User: A lone tryptophan sits in the binding site of this target, an archaeal DUF424 domain-containing protein.

Target: MKVHESEKSVVVALCDKGLIGKVLEEGDIVLDLKNYAYFYKGKEVGEAEAKAAIGCATSLNLVGIKSVALGEKLGWVKKRDVRKIGGVPHAQAYII

Starting minibinder: MRISVYKDDGTLEVEVELDDDVSAETVADVLKYLKKKYGDDGTKLIVSIVPDGNLFPPFMPFKLEQLLNQ

The predicted pose of the binder on its target:
Amino acid sequence: MKVHESEKSVVVALCDKGLIGKVLEEGDIVLDLKNYAYFYKGKEVGEAEAKAAIGCATSLNLVGIKSVALGEKLGWVKKRDVRKIGGVPHAQAYII
Amino acid sequence: MRISVYKDDGTLEVEVELDDDVSAETVADVLKYLKKKYGDDGTKLIVSIVPDGNLFPPFMPFKLEQLLNQ
Repeated sequence: MKVHESEKSVVVALCDKGLIGKVLEEGDIVLDLKNYAYFYKGKEVGEAEAKAAIGCATSLNLVGIKSVALGEKLGWVKKRDVRKIGGVPHAQAYII
Repeated sequence: MRISVYKDDGTLEVEVELDDDVSAETVADVLKYLKKKYGDDGTKLIVSIVPDGNLFPPFMPFKLEQLLNQ
């Protein structure tokens, strides 16, 4: 999990363990978690700590079955708005 | 990309479609417009963005946040 804070924004980037550094492909579409590792890679956390960070977030970016399921449970993400690349779900949501 | 705007209770308020090729500035302008139109009573809105192509089209998540917080 990585939290990107600025003056008025808190971006929570949460990625399932073991996905960082992978390049996932589906047809012409690529999910490059190697080049985007800096966005997701930070503190390894359990569900309780991830939930606490999400409670402070202004936006959420989630990769993986566990991360996306947590976003769904917390009311940030609808199943219809989850996209899979190479079997790996991704979602992004913003409070405006 | 598909942009879906929800109220706090999970009700879908509006859904719009944009080309993935639009700039992050355009996406931010659209979101500001939707907030003004559907969020006038001070209700927070939850917005999902689903690109048609790659997961990071012309905007990175924190670039969009920076533009929204100007």

How do they fit together?

Advisor: The binder's third strand pairs with target residues Q92 to I96, near W76. The following loop passes target R83, and the second helix covers target Y36 and F39. Every structure and binding outcome discussed here is computed, not measured.

User: What about L31M/K44R/G53N in the binder?

Advisor: Originally, L31 grazes target I96, K44 rests on target I95, and G53's backbone hydrogen-bonds to target R83. Predicted binding is essentially unchanged, so the starting design remains the current lead. M31 reaches target Y94 and R44 keeps the I95 contact, but N53 loses the R83 bond. Gains and losses may cancel.

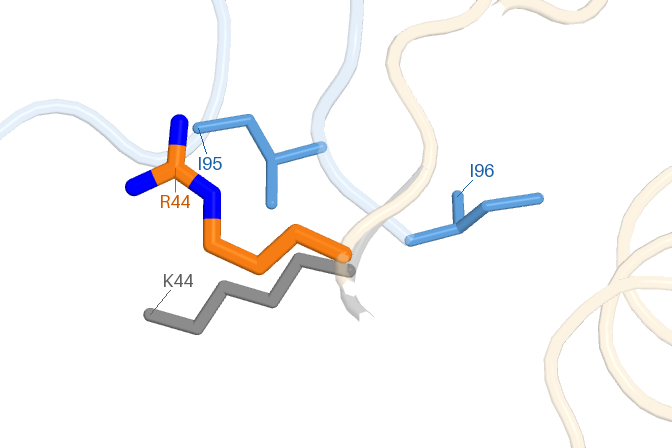
K44R beside target I95 and I96, with the old side chain gray, the new one orange and target residues blue. Here and below, any dashes link polar atoms that lie close in one sampled model; some don't hold up in repeat predictions, and the text doesn't count them.

User: And P51D/F59D/M60I?

Advisor: P51's backbone bonds to target R83, F59 has no stable contact, and M60 touches target Y36. The predicted effect is neutral, and the changes are dropped. D51 keeps the backbone bond, while binder D52 and G53 lose theirs to R83 and I60 only brushes target Y94. A new D52 salt bridge to R83 may compensate.

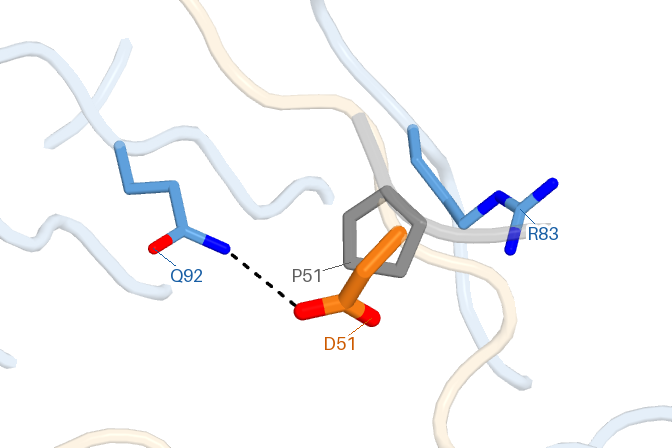
P51D with target R83 and Q92.

User: What does L45Y/V47I/N69E do?

Advisor: L45 and V47 pair with the target strand and lie against its I96, while N69 touches target K8. This design is predicted to bind more weakly. Pairing survives and E69 bonds to target S6 and S9, but binder I49 leaves target Q92. Bulkier strand residues may shift the fit, though no change is isolated.

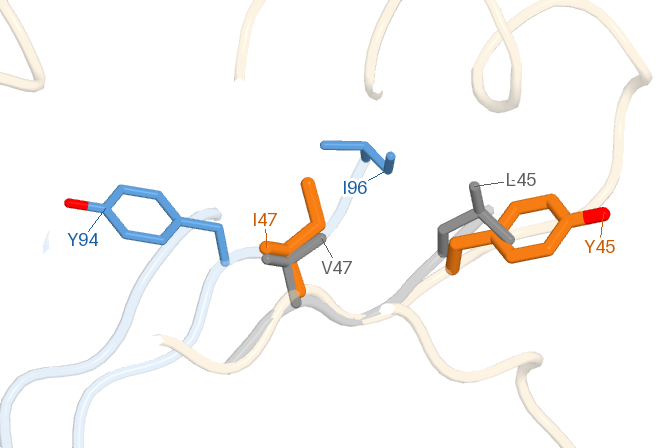
V47I and L45Y with target Y94 and I96.

User: How about L31I/I46A/F56L?

Advisor: L31 grazes target I96, I46 meets target W76, and F56 contacts target Y36 and Y40. The modelled interface deteriorates. I31 settles on I96 and L56 moves to target I85, but A46 no longer reaches the tryptophan. Lost hydrophobic packing is a plausible cause.

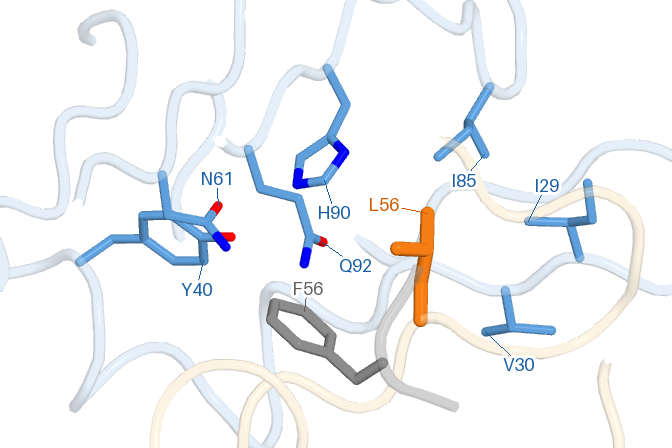
F56L among target residues including Y40, I85, H90 and Q92.

User: What happens with P61T?

Advisor: P61, in the second helix, rests against target F39. The change is predicted to boost binding, and this design becomes the current lead. T61 both touches and hydrogen-bonds to target Y94. Threonine's methyl and hydroxyl groups probably suit a tyrosine, which likewise combines nonpolar surface with a hydroxyl.

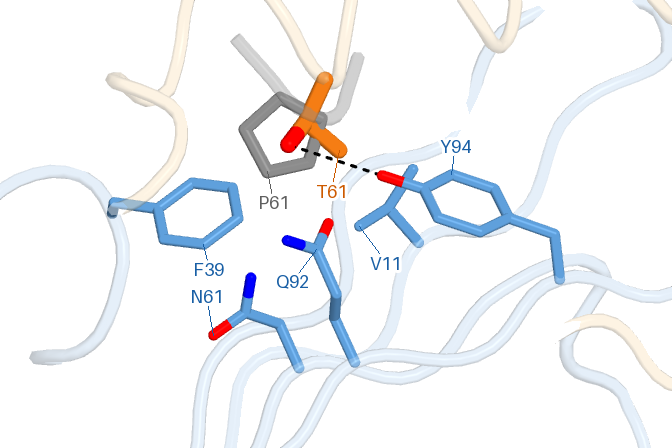
P61T with target V11, F39, N61, Q92 and Y94.

User: And N54P/L55N/E65L on that background?

Advisor: N54 bonds to the backbone of target V30, and L55 nestles among target L31, I85 and H90. E65 bonds to target S9, T58 and S59 and touches V11 and Y94. The modelled interaction gets weaker. P54 and N55 have no lasting contacts, and L65 keeps only Y94. Any of these losses could contribute.

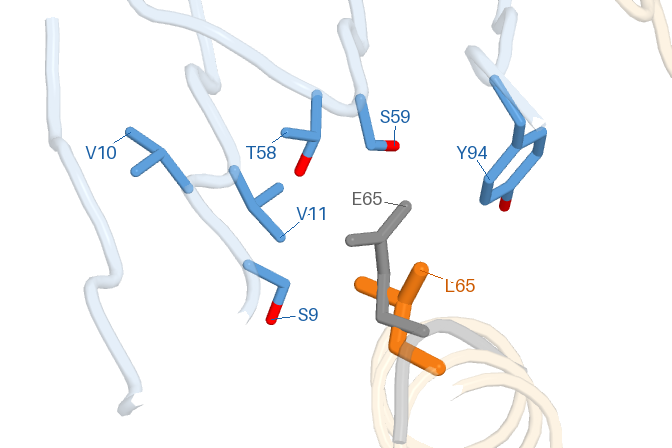
E65L near target S9, T58, S59 and Y94.

User: What about K44N/P57I/E65L?

Advisor: K44 touches target I95, P57 skims target Y36, and E65 bonds to target S9, T58 and S59. The predicted effect is negative. N44 retains I95, I57 contacts Y36, and L65 lies against target S9, S59 and Y94. Leucine's side chain cannot hydrogen-bond to this hydroxyl-rich patch, a likely but unisolated cause.

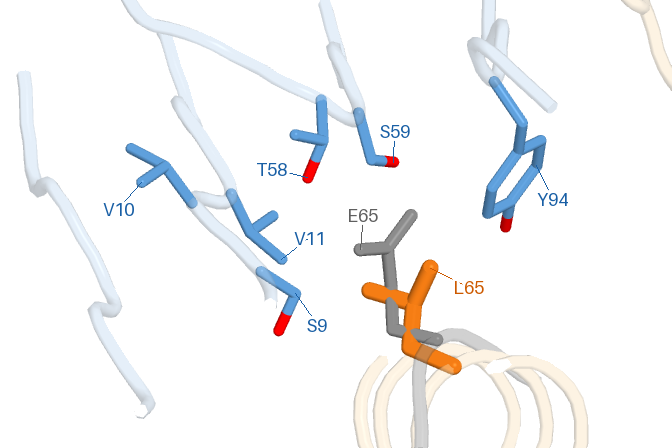
E65L with target S9, V11, T58, S59 and Y94.

User: And L55N alone?

Advisor: L55 occupies the pocket formed by target L31, I85 and H90. Replacing it is predicted to diminish binding. N55 finds no steady partner, presumably because a polar amide poorly suits this largely hydrophobic spot.

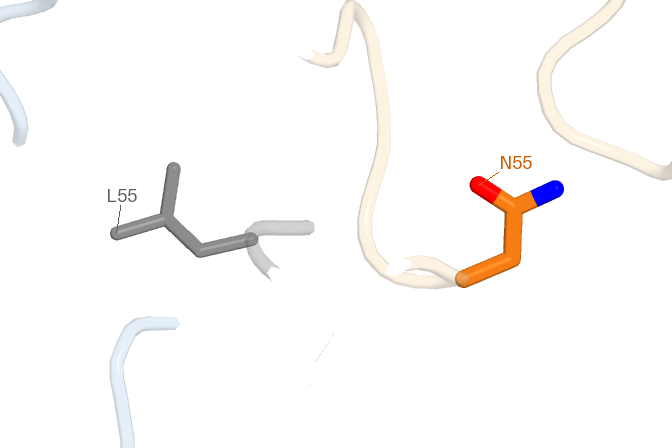
L55N, with the old binder laid onto the new pose.

User: How does E13L/K44P/S48N fare?

Advisor: E13 has no stable contact, K44 touches target I95, and S48 bonds to target D81. This design is predicted to bind more tightly and becomes the current lead, retaining P61T. N48 still touches D81 and now bonds to the backbone of target W76 and K78. L13 and P44 make little or no contact, while binder K35 gains a bond to target I96's backbone. Asparagine's longer reach may explain the gain, but the changes are not separated.

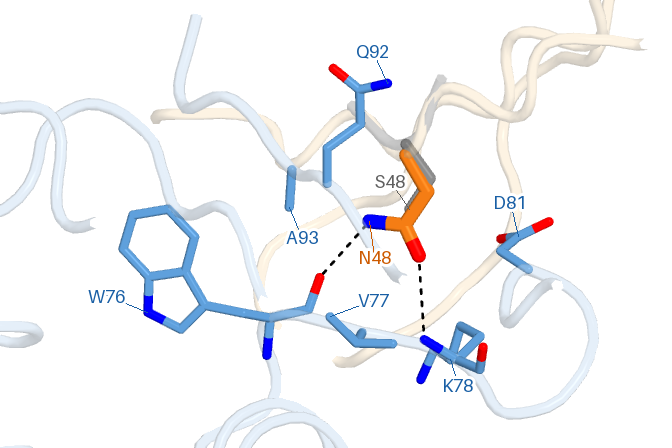
S48N near target W76, V77, K78 and D81.

User: What does P58I do?

Advisor: P58 lies against target Y36, Y38 and F39. With isoleucine, the modelled interface deteriorates. I58 touches the same rings, but binder E65 and N69 lose contacts with target S9. Proline may help position the helix from its start.

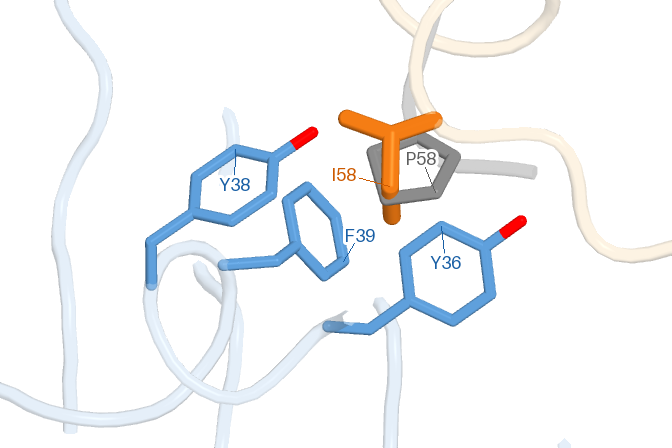
P58I with target Y36, Y38 and F39.

User: And P51S?

Advisor: P51 bonds through its backbone to target R83. The design is predicted to bind much more weakly. S51 hardly reaches R83, and binder V50, D52 and G53 lose packing or backbone bonds there, although D52 gains a salt bridge. The earlier design with D51 keeps this position's backbone bond and holds level, so that bond may matter more than proline itself.

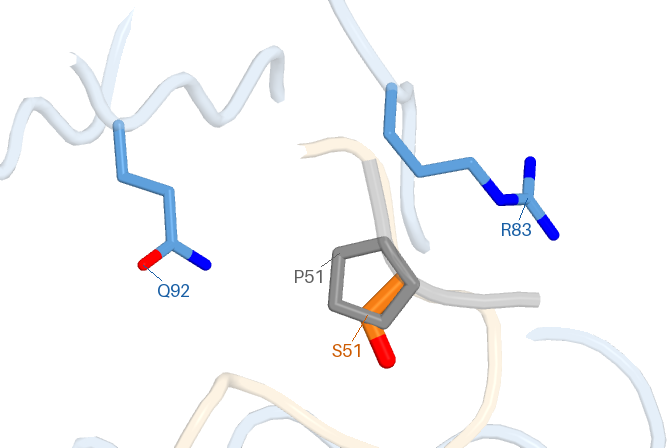
P51S with target R83 and Q92.

User: How about P57M?

Advisor: P57 only skims target Y36. The predicted effect is negative. M57 makes no steady contact, and binder E65 and N69 lose bonds to target S9. The cost may be indirect, through a looser loop before the helix.

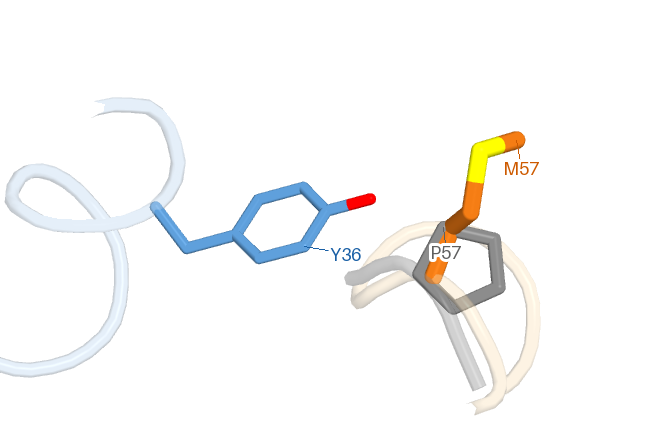
P57M beside target Y36.

User: What about K36R/P51S/P57M together?

Advisor: Binder K36 has no stable contact, P51 bonds to target R83, and P57 skims target Y36. The modelled interaction gets far weaker. R36 remains unengaged and M57 now rests on Y36, but S51 again loses the R83 bond. P51S probably dominates, given its large effect alone.

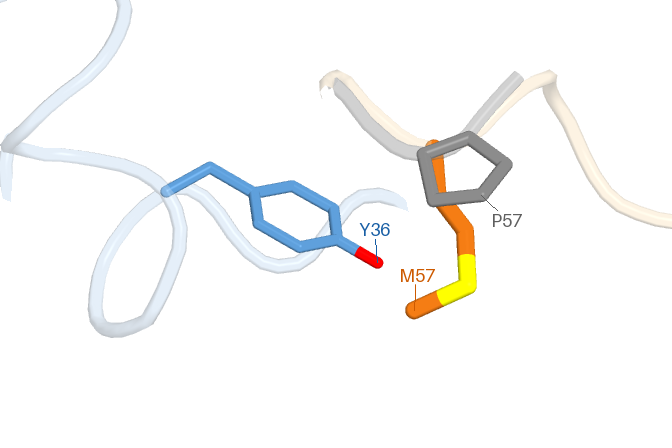
P57M in the combined design, beside target Y36.

User: And L55N in the current lead?

Advisor: L55 still sits among target L31, I85 and H90. The change is again predicted to diminish binding. N55 loses hold of the pocket, supporting a need for hydrophobic packing in either background.

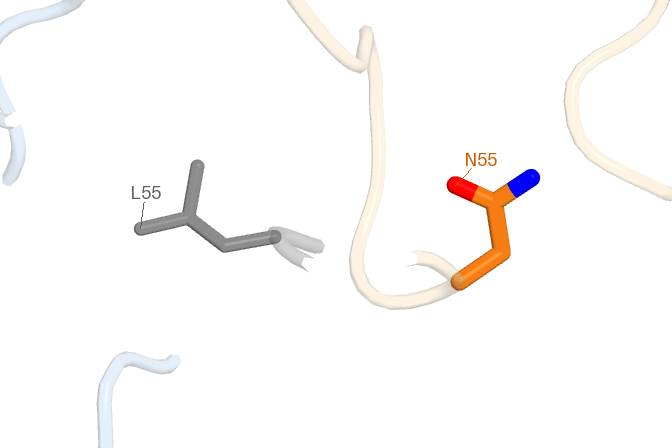
L55N, with the previous binder superimposed on the new pose.

User: What does N54P do alone?

Advisor: N54 hydrogen-bonds to target V30's backbone. The modelled interface deteriorates. P54 merely brushes target I29, and proline's lack of a hydrogen-bond donor is the likely reason.

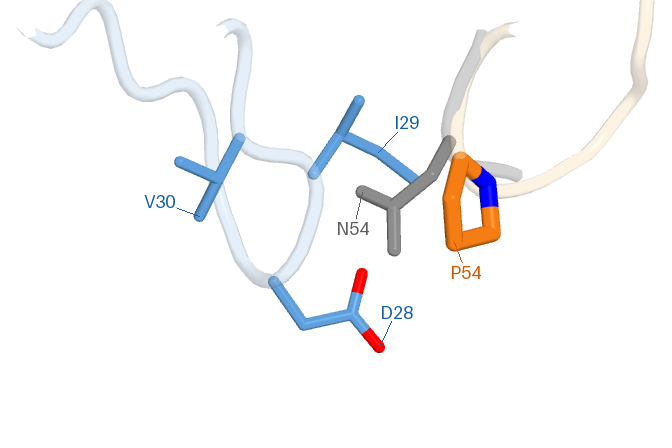
N54P with target D28, I29 and V30.

User: And R2F?

Advisor: R2 forms a salt bridge with target D81 and bonds to target R80's backbone, close to that residue's like charge. This design is predicted to bind more weakly. F2 has no lasting contact. Binder S4 picks up a bond to D81, apparently too little to replace arginine's interactions.

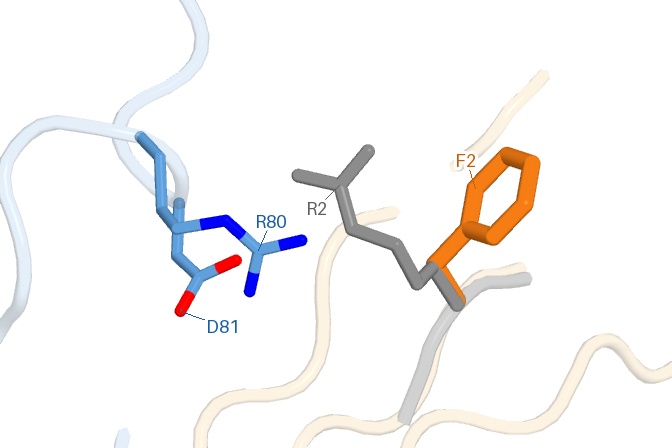
R2F with target R80 and D81.

User: How does V47W fare?

Advisor: V47 pairs with target Y94's backbone and touches target I96. The predicted effect is strongly negative. W47 keeps the pairing and packs against both residues, but binder I49, N54 and L55 lose contacts with target Q92, V30 and H90, respectively. The large ring probably displaces the adjoining strand and loop.

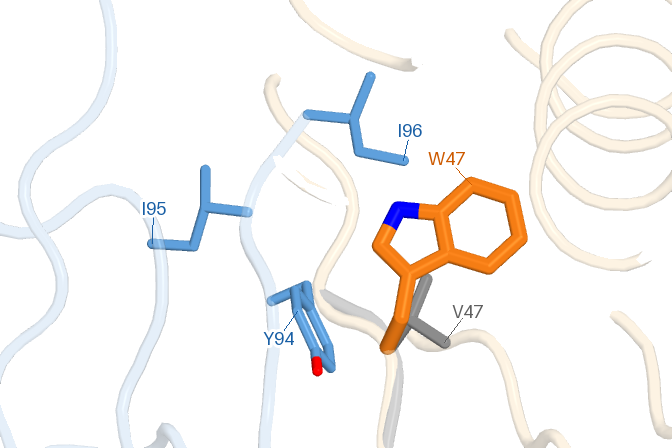
V47W with target Y94, I95 and I96.

User: What about I49L?

Advisor: I49 pairs with target Q92's backbone and lies against Q92 and Y94. The modelled interaction gets weaker. L49 preserves those contacts, yet the following loop loses contacts with target R83, V30 and H90. Isoleucine's branching near the backbone may hold the strand in a better shape.

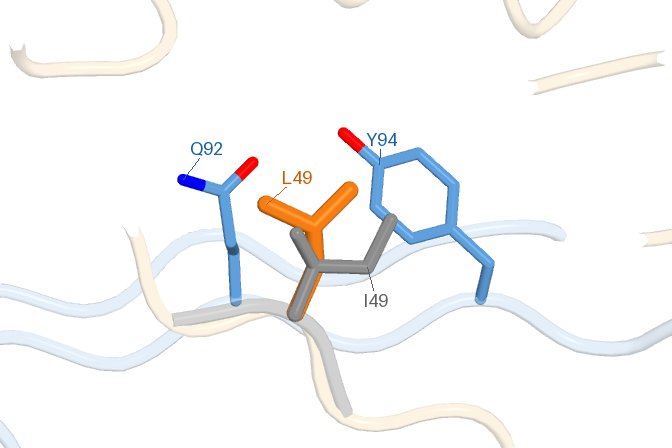
I49L with target Q92 and Y94.

User: Which design comes out best?

Advisor: The one carrying E13L/K44P/S48N/P61T, which has a confidently modelled interface and is predicted to bind much more tightly than the start.

Its sequence: MRISVYKDDGTLLVEVELDDDVSAETVADVLKYLKKKYGDDGTPLIVNIVPDGNLFPPFMTFKLEQLLNQ

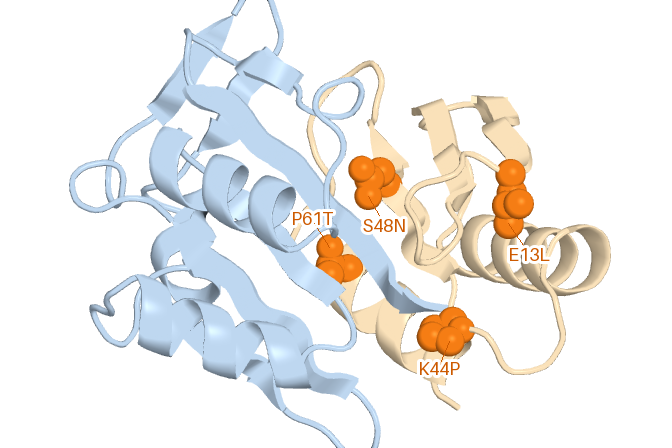
The final complex, with the target pale blue, the binder pale orange and side chains differing from the start as orange spheres.

User: What does this target want from a binder?

Advisor: The predictions favor a strand that pairs with target Q92 to I96 through moderately sized hydrophobic residues, binder L45, V47 and I49, with I46 against target W76. In the loop, they favor a backbone at position 51 that reaches target R83, a hydrogen-bonding side chain at 54, and leucine at 55 for the pocket around target I85.

Around that core, they favor polar partners: binder R2 for target D81, T61 for target Y94, and probably N48 for the backbone around target W76 and E65 for target S9, T58 and S59. They disfavor great bulk at binder position 47, leucine at 49, serine at 51, asparagine at 55, and the tested replacements of P57 and P58, whose rigidity may keep the second helix in place.